# Lecture Notes: Fitting a Nanobody to a Greasy Helical Patch

How does a small binder grip a surface that is mostly oily but dotted with polar groups? Oily side chains must cover the oily parts without stranding polar or charged groups against them.

The target was a carrier domain protein from Gammaproteobacteria. Carrier domains shuttle intermediates between enzymes on a flexible, covalently attached arm.

Target, carrier domain-containing protein: MNIATVVNSVIGELTDFEIDRITEQTLISDIHLVSLDYVSIQVALKKELGISIDVNKLPTANLNTIGEFYQFCREASV

Starting binder, a nanobody of 113 residues, numbered sequentially: QVQLQESGGGLVQAGGSLRLSCAASGNISSDTIMGWYRQAPGKEREFVAAIDGDGSTVYADSVKGRFTISRDNAKNTVYLQMNSLKPEDTAVYYCASFWFDYWGQGTQVTVSS

This is the structural model for those sequences.
Amino acid sequence: MNIATVVNSVIGELTDFEIDRITEQTLISDIHLVSLDYVSIQVALKKELGISIDVNKLPTANLNTIGEFYQFCREASV
Amino acid sequence: QVQLQESGGGLVQAGGSLRLSCAASGNISSDTIMGWYRQAPGKEREFVAAIDGDGSTVYADSVKGRFTISRDNAKNTVYLQMNSLKPEDTAVYYCASFWFDYWGQGTQVTVSS
Repeated sequence: MNIATVVNSVIGELTDFEIDRITEQTLISDIHLVSLDYVSIQVALKKELGISIDVNKLPTANLNTIGEFYQFCREASV
Repeated sequence: QVQLQESGGGLVQAGGSLRLSCAASGNISSDTIMGWYRQAPGKEREFVAAIDGDGSTVYADSVKGRFTISRDNAKNTVYLQMNSLKPEDTAVYYCASFWFDYWGQGTQVTVSS
């Protein structure tokens, strides 16, 4: 599994957003994630891929699209 | 600004229970996400549990079913009830607020076999 697959799976479980419509250009604001959903994504990434992201850095990361969020997660995986 | 103070740590035998408390002071909103992280010596900090203002919770897979996070908004306090403790739960436990990057000083939990 990869980062996008894990993230989109959590989105599909927690929101009404149709995950088949997600592209890297999809605006995060259109998905309507609440703050706790990011913690759920953090847990899923650690469980499935061993990746530890720091959700407290999200407000300063200036992320607009879901593709940018995937990259944030990739960079955290160093 | 927010100040966080953990308490309730200690030494306990495997299978035992402890209850941690985190008292928050300052201008904290009732909808602020509060949580617990832990760090064992030589290991990276690990997420444990979080609770939002509506009472919704998220747990790390390793503690699900054993730990319960709760909050008392009137007291600005978050609790972590830890049951069925295992030696691998040994760590310093930190209370944290999301989005503000505030951490307490930590409380040691040691689980002996």

Every verdict on binding here was computed from a modelled interface, and the structures were modelled too; nothing was measured.

The site lay on target helices. Leu36, Val39, Val43, Val55, Leu58 and Pro59 made it greasy, Ser35, Ser40, Gln42 and Asn56 added polar spots, and Lys47 brought positive charge. In the starting model, the binder's Phe47, Val58, Phe98 and Trp99 covered much of the greasy surface. Its Ile33 lay against Ser35 and Leu36, its Asp52 touched Leu36, and its Asp61 formed a salt bridge with Lys47. This design was the first baseline.

## 1. Positions 52 and 101

The short version for isoleucine in place of Asp52 with glutamate in place of Asp101: likely worse binding. Asp52, in CDR2, had rested against the target's Leu36, while Asp101, in CDR3, had no steady target contact. The mutant gave no pose that could be trusted, so its new contacts are unknown. Isoleucine removed a negative charge, which may have mattered, but the paired mutations cannot be separated. The baseline stayed.

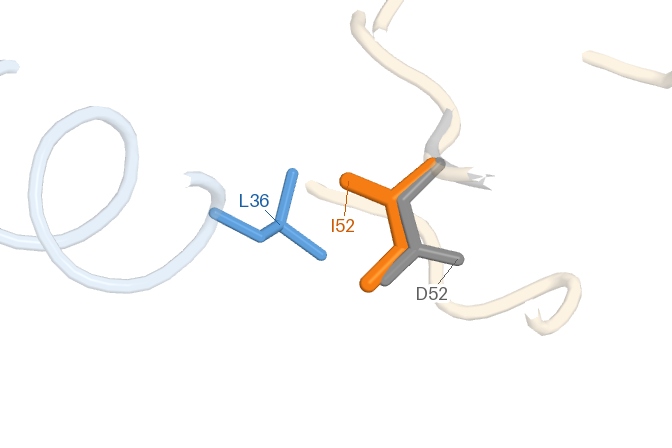
Isoleucine in place of Asp52, laid onto the earlier pose, with the old side chain gray, the new one orange and the target's Leu36 blue. Dashes in these pictures mark polar contacts in a single prediction; some don't hold up in repeat predictions, and the text doesn't count them.

## 2. Positions 58 and 98

Assuming the binder acquired asparagine in place of Val58 and aspartate in place of Phe98, the complex was predicted to be less stable. Val58, in CDR2, had covered the target's Leu36, Val39 and Val43; Phe98, in CDR3, had covered Val39 and Val55. The model could not place the mutant reliably. Both mutations put polar groups where greasy ones had faced greasy residues, a likely reason for the loss. The baseline was kept.

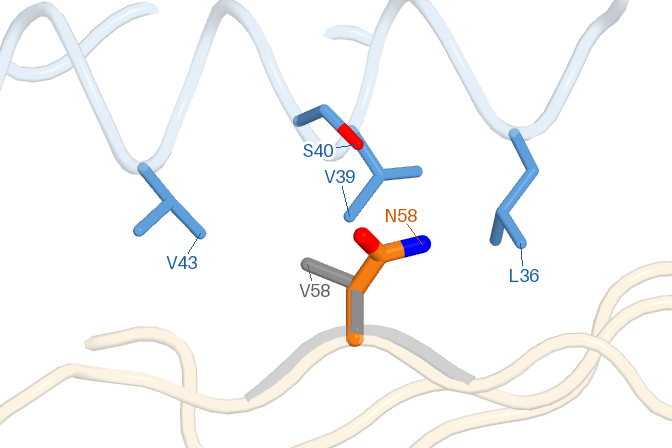
Asparagine in place of Val58, laid onto the earlier pose, near the target's Leu36, Val39, Ser40 and Val43.

## 3. Positions 52 and 97

Entry for the mutant with tyrosine in place of Asp52 and tyrosine in place of Ser97. Verdict: impaired binder, by prediction. Asp52 had touched the target's Leu36, and Ser97, in CDR3, had only brushed Asn56. No dependable pose emerged. Two small side chains had become large aromatic ones, and the added bulk may have been hard to fit, though neither mutation was tested alone. The baseline did not change.

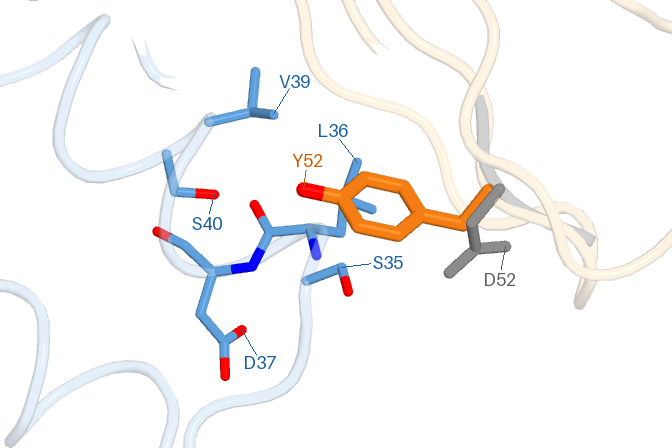
Tyrosine in place of Asp52, laid onto the earlier pose, near the target's Ser35, Leu36, Asp37, Val39 and Ser40.

## 4. Positions 54 and 98

Regarding the target, the mutant with glycine in place of Asp54 and leucine in place of Phe98 was predicted to be a better binder than the baseline. Position 54, in CDR2, had no steady target contact before or after. At position 98, phenylalanine had covered the target's Val39 and Val55; leucine kept only Val55. Leucine is smaller but still greasy, so it plausibly suited this spot, yet the gain cannot be assigned to either mutation. This mutant became the new baseline.

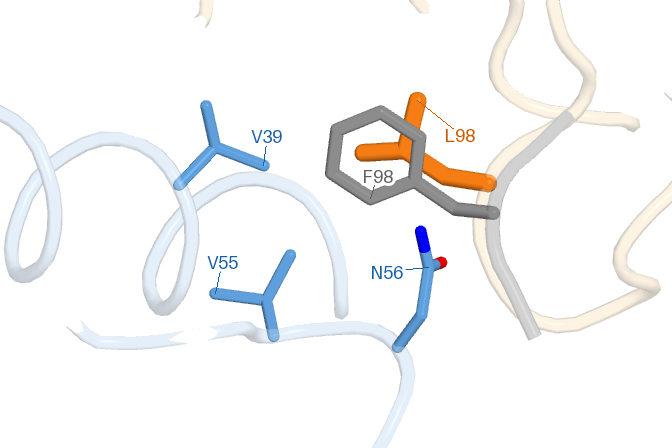
Leucine in place of Phe98, near the target's Val39, Val55 and Asn56.

## 5. Position 52

After asparagine replaced Asp52, the binder was predicted to hold on to the target more loosely than the baseline did. Both side chains lay against the target's Leu36, so the listed contacts do not explain the drop. Asparagine is almost the same size as aspartate but carries no charge, so the negative charge itself may have helped. This mutation stood alone, which makes the comparison clean. The baseline stayed in place.

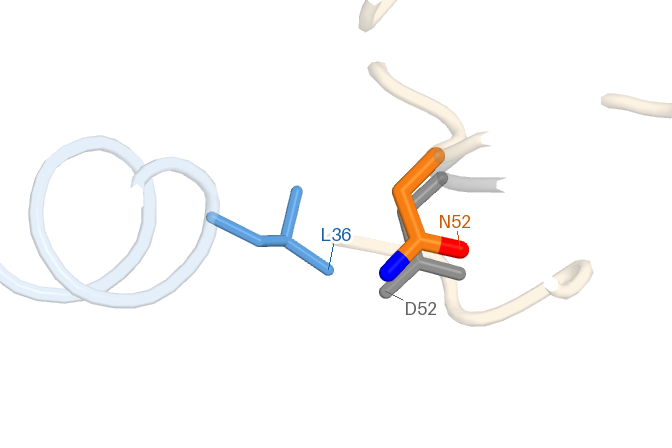
Asparagine in place of Asp52, beside the target's Leu36.

## 6. Position 99

As a result of phenylalanine in place of Trp99, predicted affinity toward the target was gained, by a large margin. Trp99, in CDR3, had covered the target's Ser35, Tyr38, Leu58 and Pro59, while its backbone hydrogen-bonded to Asn56. Phenylalanine kept that backbone bond and the contacts with Ser35, Tyr38 and Pro59. It gave up Leu58 and picked up Val39 and Val55. A smaller aromatic ring probably matched this greasy patch better. The mutant became the baseline.

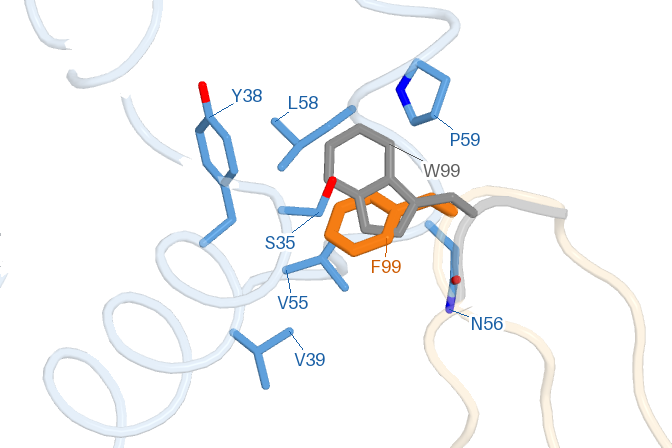
Phenylalanine in place of Trp99, near the target's Ser35, Tyr38, Val39, Val55, Asn56, Leu58 and Pro59.

## 7. Positions 58 and 99

The short version for serine in place of Val58 with glutamate in place of Phe99: likely much worse binding. Val58 had covered the target's Leu36, Val39 and Val43, and Phe99 had spanned Ser35, Tyr38, Val39, Val55 and Pro59. The mutant had no trustworthy pose. Replacing two greasy side chains with a small polar one and a charged one likely cost much of the oily contact, but the shares of blame are unknown. The baseline was retained.

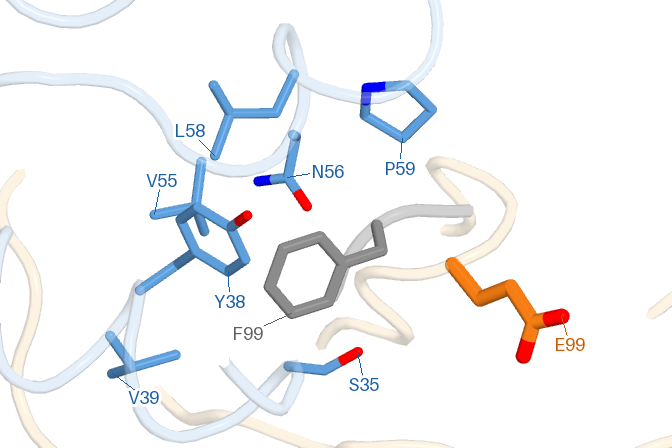
Glutamate in place of Phe99, laid onto the earlier pose, near the target's Ser35, Tyr38, Val39, Val55, Asn56, Leu58 and Pro59.

## 8. Position 58

Assuming the binder acquired glutamine in place of Val58, the complex was predicted to be far less stable. Valine had lain against the target's Leu36, Val39 and Val43; with glutamine, the model found no placement worth trusting. Glutamine is longer and polar, so it was probably a poor partner for those three greasy residues. No second mutation clouded this result. The baseline carried on.

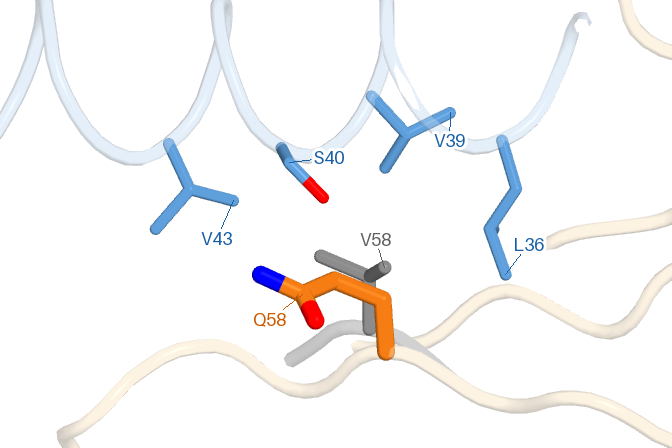
Glutamine in place of Val58, near the target's Leu36, Val39, Ser40 and Val43.

## 9. Positions 98 and 99

Entry for the mutant with tyrosine in place of Leu98 and asparagine in place of Phe99. Verdict: severely impaired binder, by prediction. Leu98 had touched the target's Val55. Phe99 had covered Ser35, Tyr38, Val39, Val55 and Pro59, with a backbone hydrogen bond to Asn56. The new pose was too uncertain to read. Asparagine offers neither an aromatic ring nor much greasy surface, a likely handicap, though tyrosine's part remains open. The baseline was unchanged.

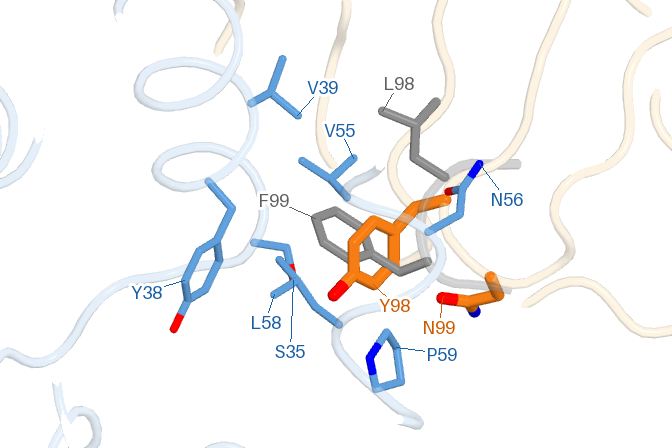
Asparagine in place of Phe99 and tyrosine in place of Leu98, near target residues including Ser35, Tyr38, Val39, Val55 and Pro59.

## 10. Positions 50 and 99

Regarding the target, the mutant with phenylalanine in place of Ala50 and isoleucine in place of Phe99 was predicted to be a much worse binder than the baseline. Ala50, in CDR2, had made only light contact with the target's Leu36 and Val39, whereas Phe99 had been a broad anchor. The mutant's pose was unreliable. Isoleucine is greasy but not aromatic, so losing the ring may have hurt; the bulkier residue at 50 may also have contributed. The baseline held.

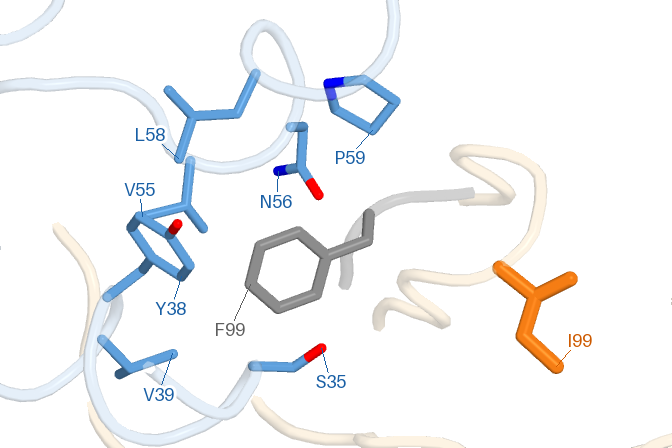
Isoleucine in place of Phe99, laid onto the earlier pose, near the target's Ser35, Tyr38, Val39, Val55, Asn56, Leu58 and Pro59.

## 11. Positions 50 and 56

After proline replaced Ala50 and isoleucine replaced Ser56, the binder was predicted to hold on to the target far more loosely than the baseline did. Ala50 and Ser56, both in CDR2, had made only slight contacts. In the mutant, Pro50 lay against the target's Val39 and Val43, and Ile56 against Val43, Lys46 and Lys47. The binder had shifted to a different pose, so these local gains did not represent an improved version of the old interface. The cause cannot be divided between the two. The baseline remained.

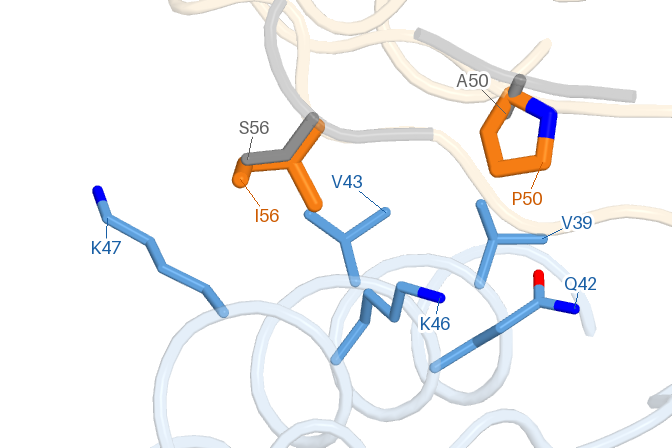
Proline in place of Ala50 and isoleucine in place of Ser56, with the old binder laid onto the new pose, near the target's Val39, Gln42, Val43, Lys46 and Lys47.

## 12. Positions 98 and 99

As a result of aspartate in place of Leu98 and asparagine in place of Phe99, predicted affinity toward the target was lost, by a large margin. The baseline's leucine had met Val55, and its phenylalanine had met a wider set including Tyr38 and Val39. In the mutant, neither position kept a steady target contact, and the binder sat in a different pose. Two polar replacements probably removed the greasy attraction that had held CDR3 here. The baseline was not replaced.

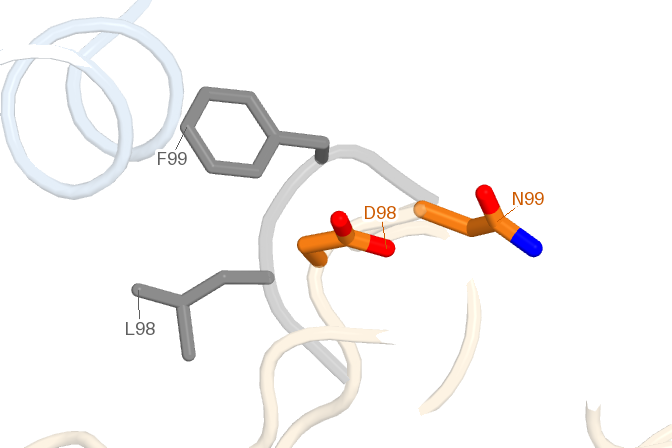
Asparagine in place of Phe99 and aspartate in place of Leu98, with the old binder laid onto the new pose and no target residue close enough to be drawn.

## 13. Position 58

The short version for threonine in place of Val58: likely much worse binding. Valine had covered the target's Leu36, Val39 and Val43; threonine kept only Val39. The two side chains are nearly the same size, but threonine has a hydroxyl where valine has a methyl. That added polarity is the likeliest culprit, and no other mutation was present. The baseline survived.

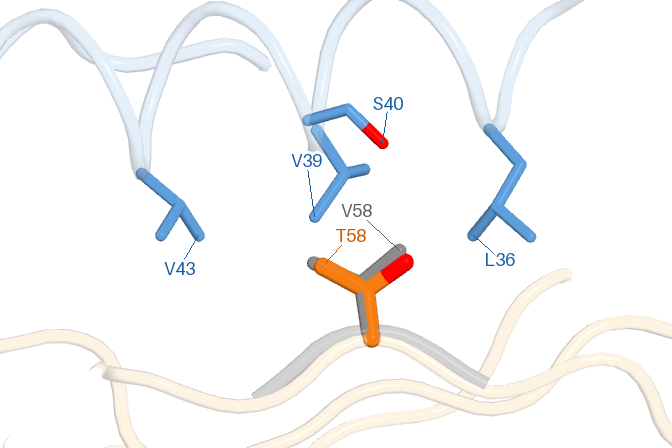
Threonine in place of Val58, near the target's Leu36, Val39, Ser40 and Val43.

## 14. Positions 33 and 100

Assuming the binder acquired valine in place of Ile33 and methionine in place of Phe100, the complex was predicted to be more stable. Ile33, in CDR1, had lain against the target's Ser35 and Leu36; Val33 only grazed them. Position 100, in CDR3, touched Asn56 lightly before and after. Elsewhere, Asp101 gained contact with Asn56 and Phe99 lost Pro59. These mixed changes do not clearly explain the gain, nor show which mutation mattered. The mutant became the baseline.

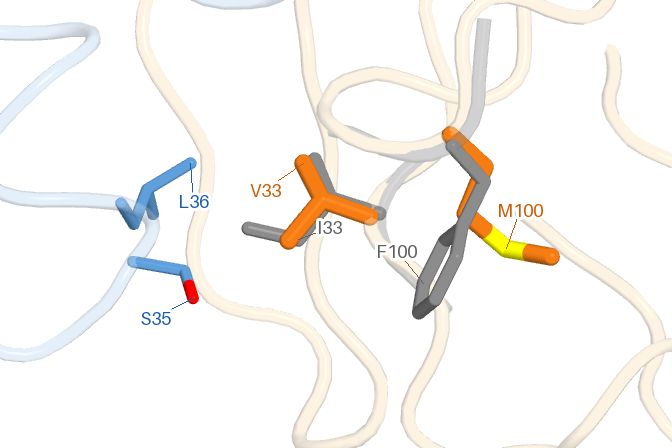
Valine in place of Ile33 and methionine in place of Phe100, with the target's Ser35 and Leu36.

## 15. Positions 33 and 99

Entry for the mutant with isoleucine in place of Val33 and tyrosine in place of Phe99. Verdict: impaired binder, by prediction. Ile33 regained fuller contact with the target's Ser35 and Leu36. The Tyr99 side chain hydrogen-bonded to the backbone of Ser35, and the backbone bond to Asn56 survived. However, Tyr99 lost Tyr38 and Val39 while gaining Pro59, Leu98 lost Val55, and Asp101 lost Asn56. The new hydrogen bond apparently did not repay the lost contacts. The baseline stood.

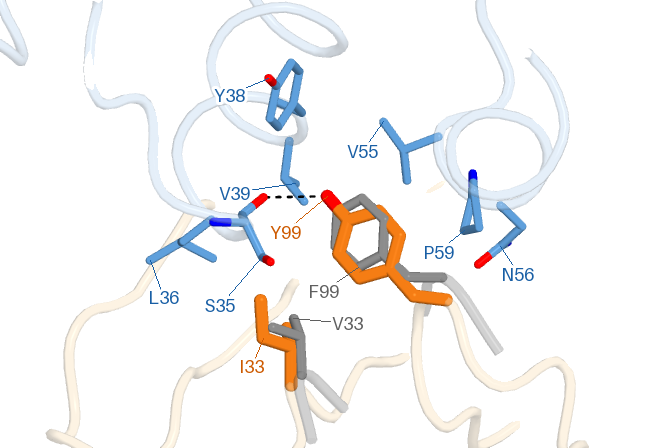
Tyrosine in place of Phe99 and isoleucine in place of Val33, near target residues including Ser35, Leu36, Tyr38, Val39 and Val55.

## 16. Positions 31 and 98

Regarding the target, the mutant with asparagine in place of Asp31 and aspartate in place of Leu98 was predicted to be a much worse binder than the baseline. Position 31, in CDR1, had no steady target contact in either model. Leu98 had rested on the target's Val55; Asp98 instead touched Leu36 and hydrogen-bonded to Ser40, in a different pose. A charged side chain was probably ill suited to the greasy spot by Val55, though the mutations were not separated. The baseline persisted.

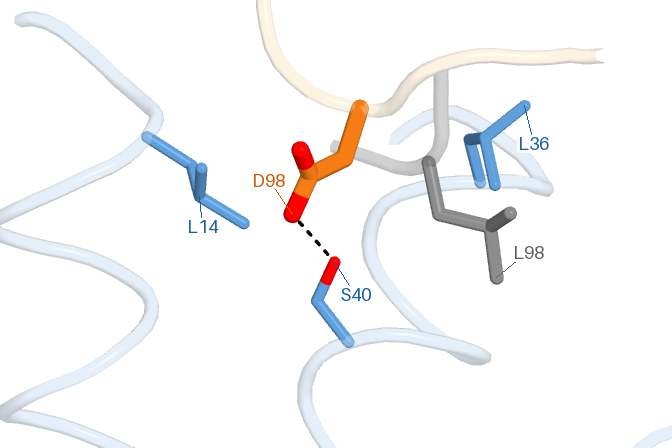
Aspartate in place of Leu98, with the old binder laid onto the new pose, near the target's Leu14, Leu36 and Ser40.

## 17. Positions 52 and 58

After leucine replaced both Asp52 and Val58, the binder was predicted to hold on to the target far more loosely than the baseline did. Asp52 had touched the target's Leu36, and Val58 had covered Leu36, Val39, Ser40 and Val43. No credible pose was found. Leucine is greasy, so greasiness alone was evidently not enough; lost charge at 52 or added size at 58 may have hurt. The baseline was left alone.

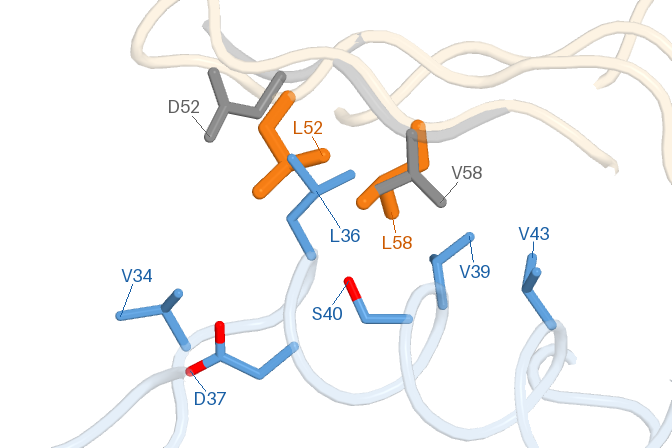
Leucine in place of Val58 and of Asp52, laid onto the earlier pose, near target residues including Leu36, Val39, Ser40 and Val43.

## 18. Positions 58 and 101

As a result of tyrosine in place of Val58 and tyrosine in place of Asp101, predicted affinity toward the target was lost, by a large margin. Val58 had covered the target's Leu36, Val39, Ser40 and Val43, and Asp101 had touched Asn56. The mutant's pose could not be trusted. Tyrosine is much larger than valine, so crowding at 58 is a reasonable suspicion, but the change at 101 may share the blame. The baseline was kept.

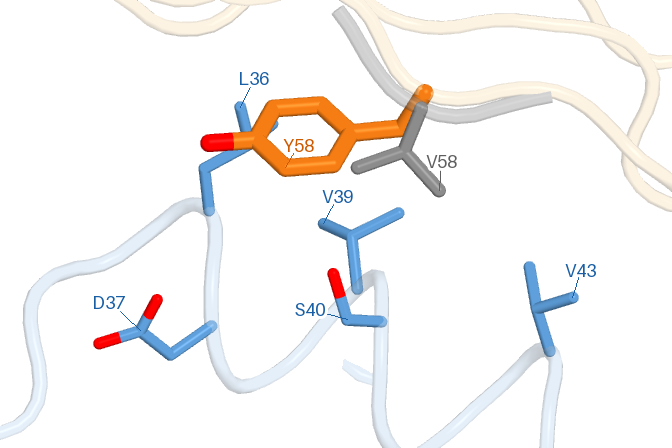
Tyrosine in place of Val58, laid onto the earlier pose, near the target's Leu36, Asp37, Val39, Ser40 and Val43.

## The final design

The mutant from trial 14 was the overall best, predicted to bind far better than the starting design. It carried Val33, Gly54, Leu98, Phe99 and Met100.

Final binder: QVQLQESGGGLVQAGGSLRLSCAASGNISSDTVMGWYRQAPGKEREFVAAIDGGGSTVYADSVKGRFTISRDNAKNTVYLQMNSLKPEDTAVYYCASLFMDYWGQGTQVTVSS

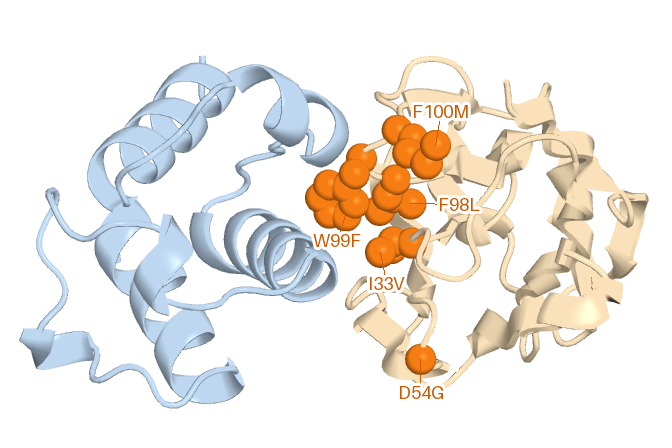
The whole final complex, with the target pale blue, the binder pale orange and the side chains that differ from the start as orange spheres.

## What this target wants from a binder

The predictions favor a compact, greasy side chain at binder position 58, facing the target's Leu36, Val39 and Val43. Valine was best; glutamine and threonine each did far worse alone. Larger leucine and tyrosine also failed, but only in pairs.

At position 99, they favor phenylalanine, with its ring near Ser35, Tyr38, Val39 and Val55. Its advantage over tryptophan was isolated. Glutamate, asparagine, isoleucine and tyrosine all fared worse, though always beside another mutation.

At position 98, leucine by Val55 is a sensible choice, while aspartate appeared only in losing mutants; every test there was paired. At position 52, aspartate is worth keeping: even asparagine, with the same listed contact, was predicted to be worse.

Phe47, against Val39, Gln42 and Val43, and Asp61, bridging to Lys47, were never varied. Keeping them is prudent, but their importance was not tested. The benefits of Val33, Gly54 and Met100 also remain unassigned.

Above all, the predictions advise against putting polar or charged groups on the greasy centre, and against assuming that a new contact or hydrogen bond means a better interface.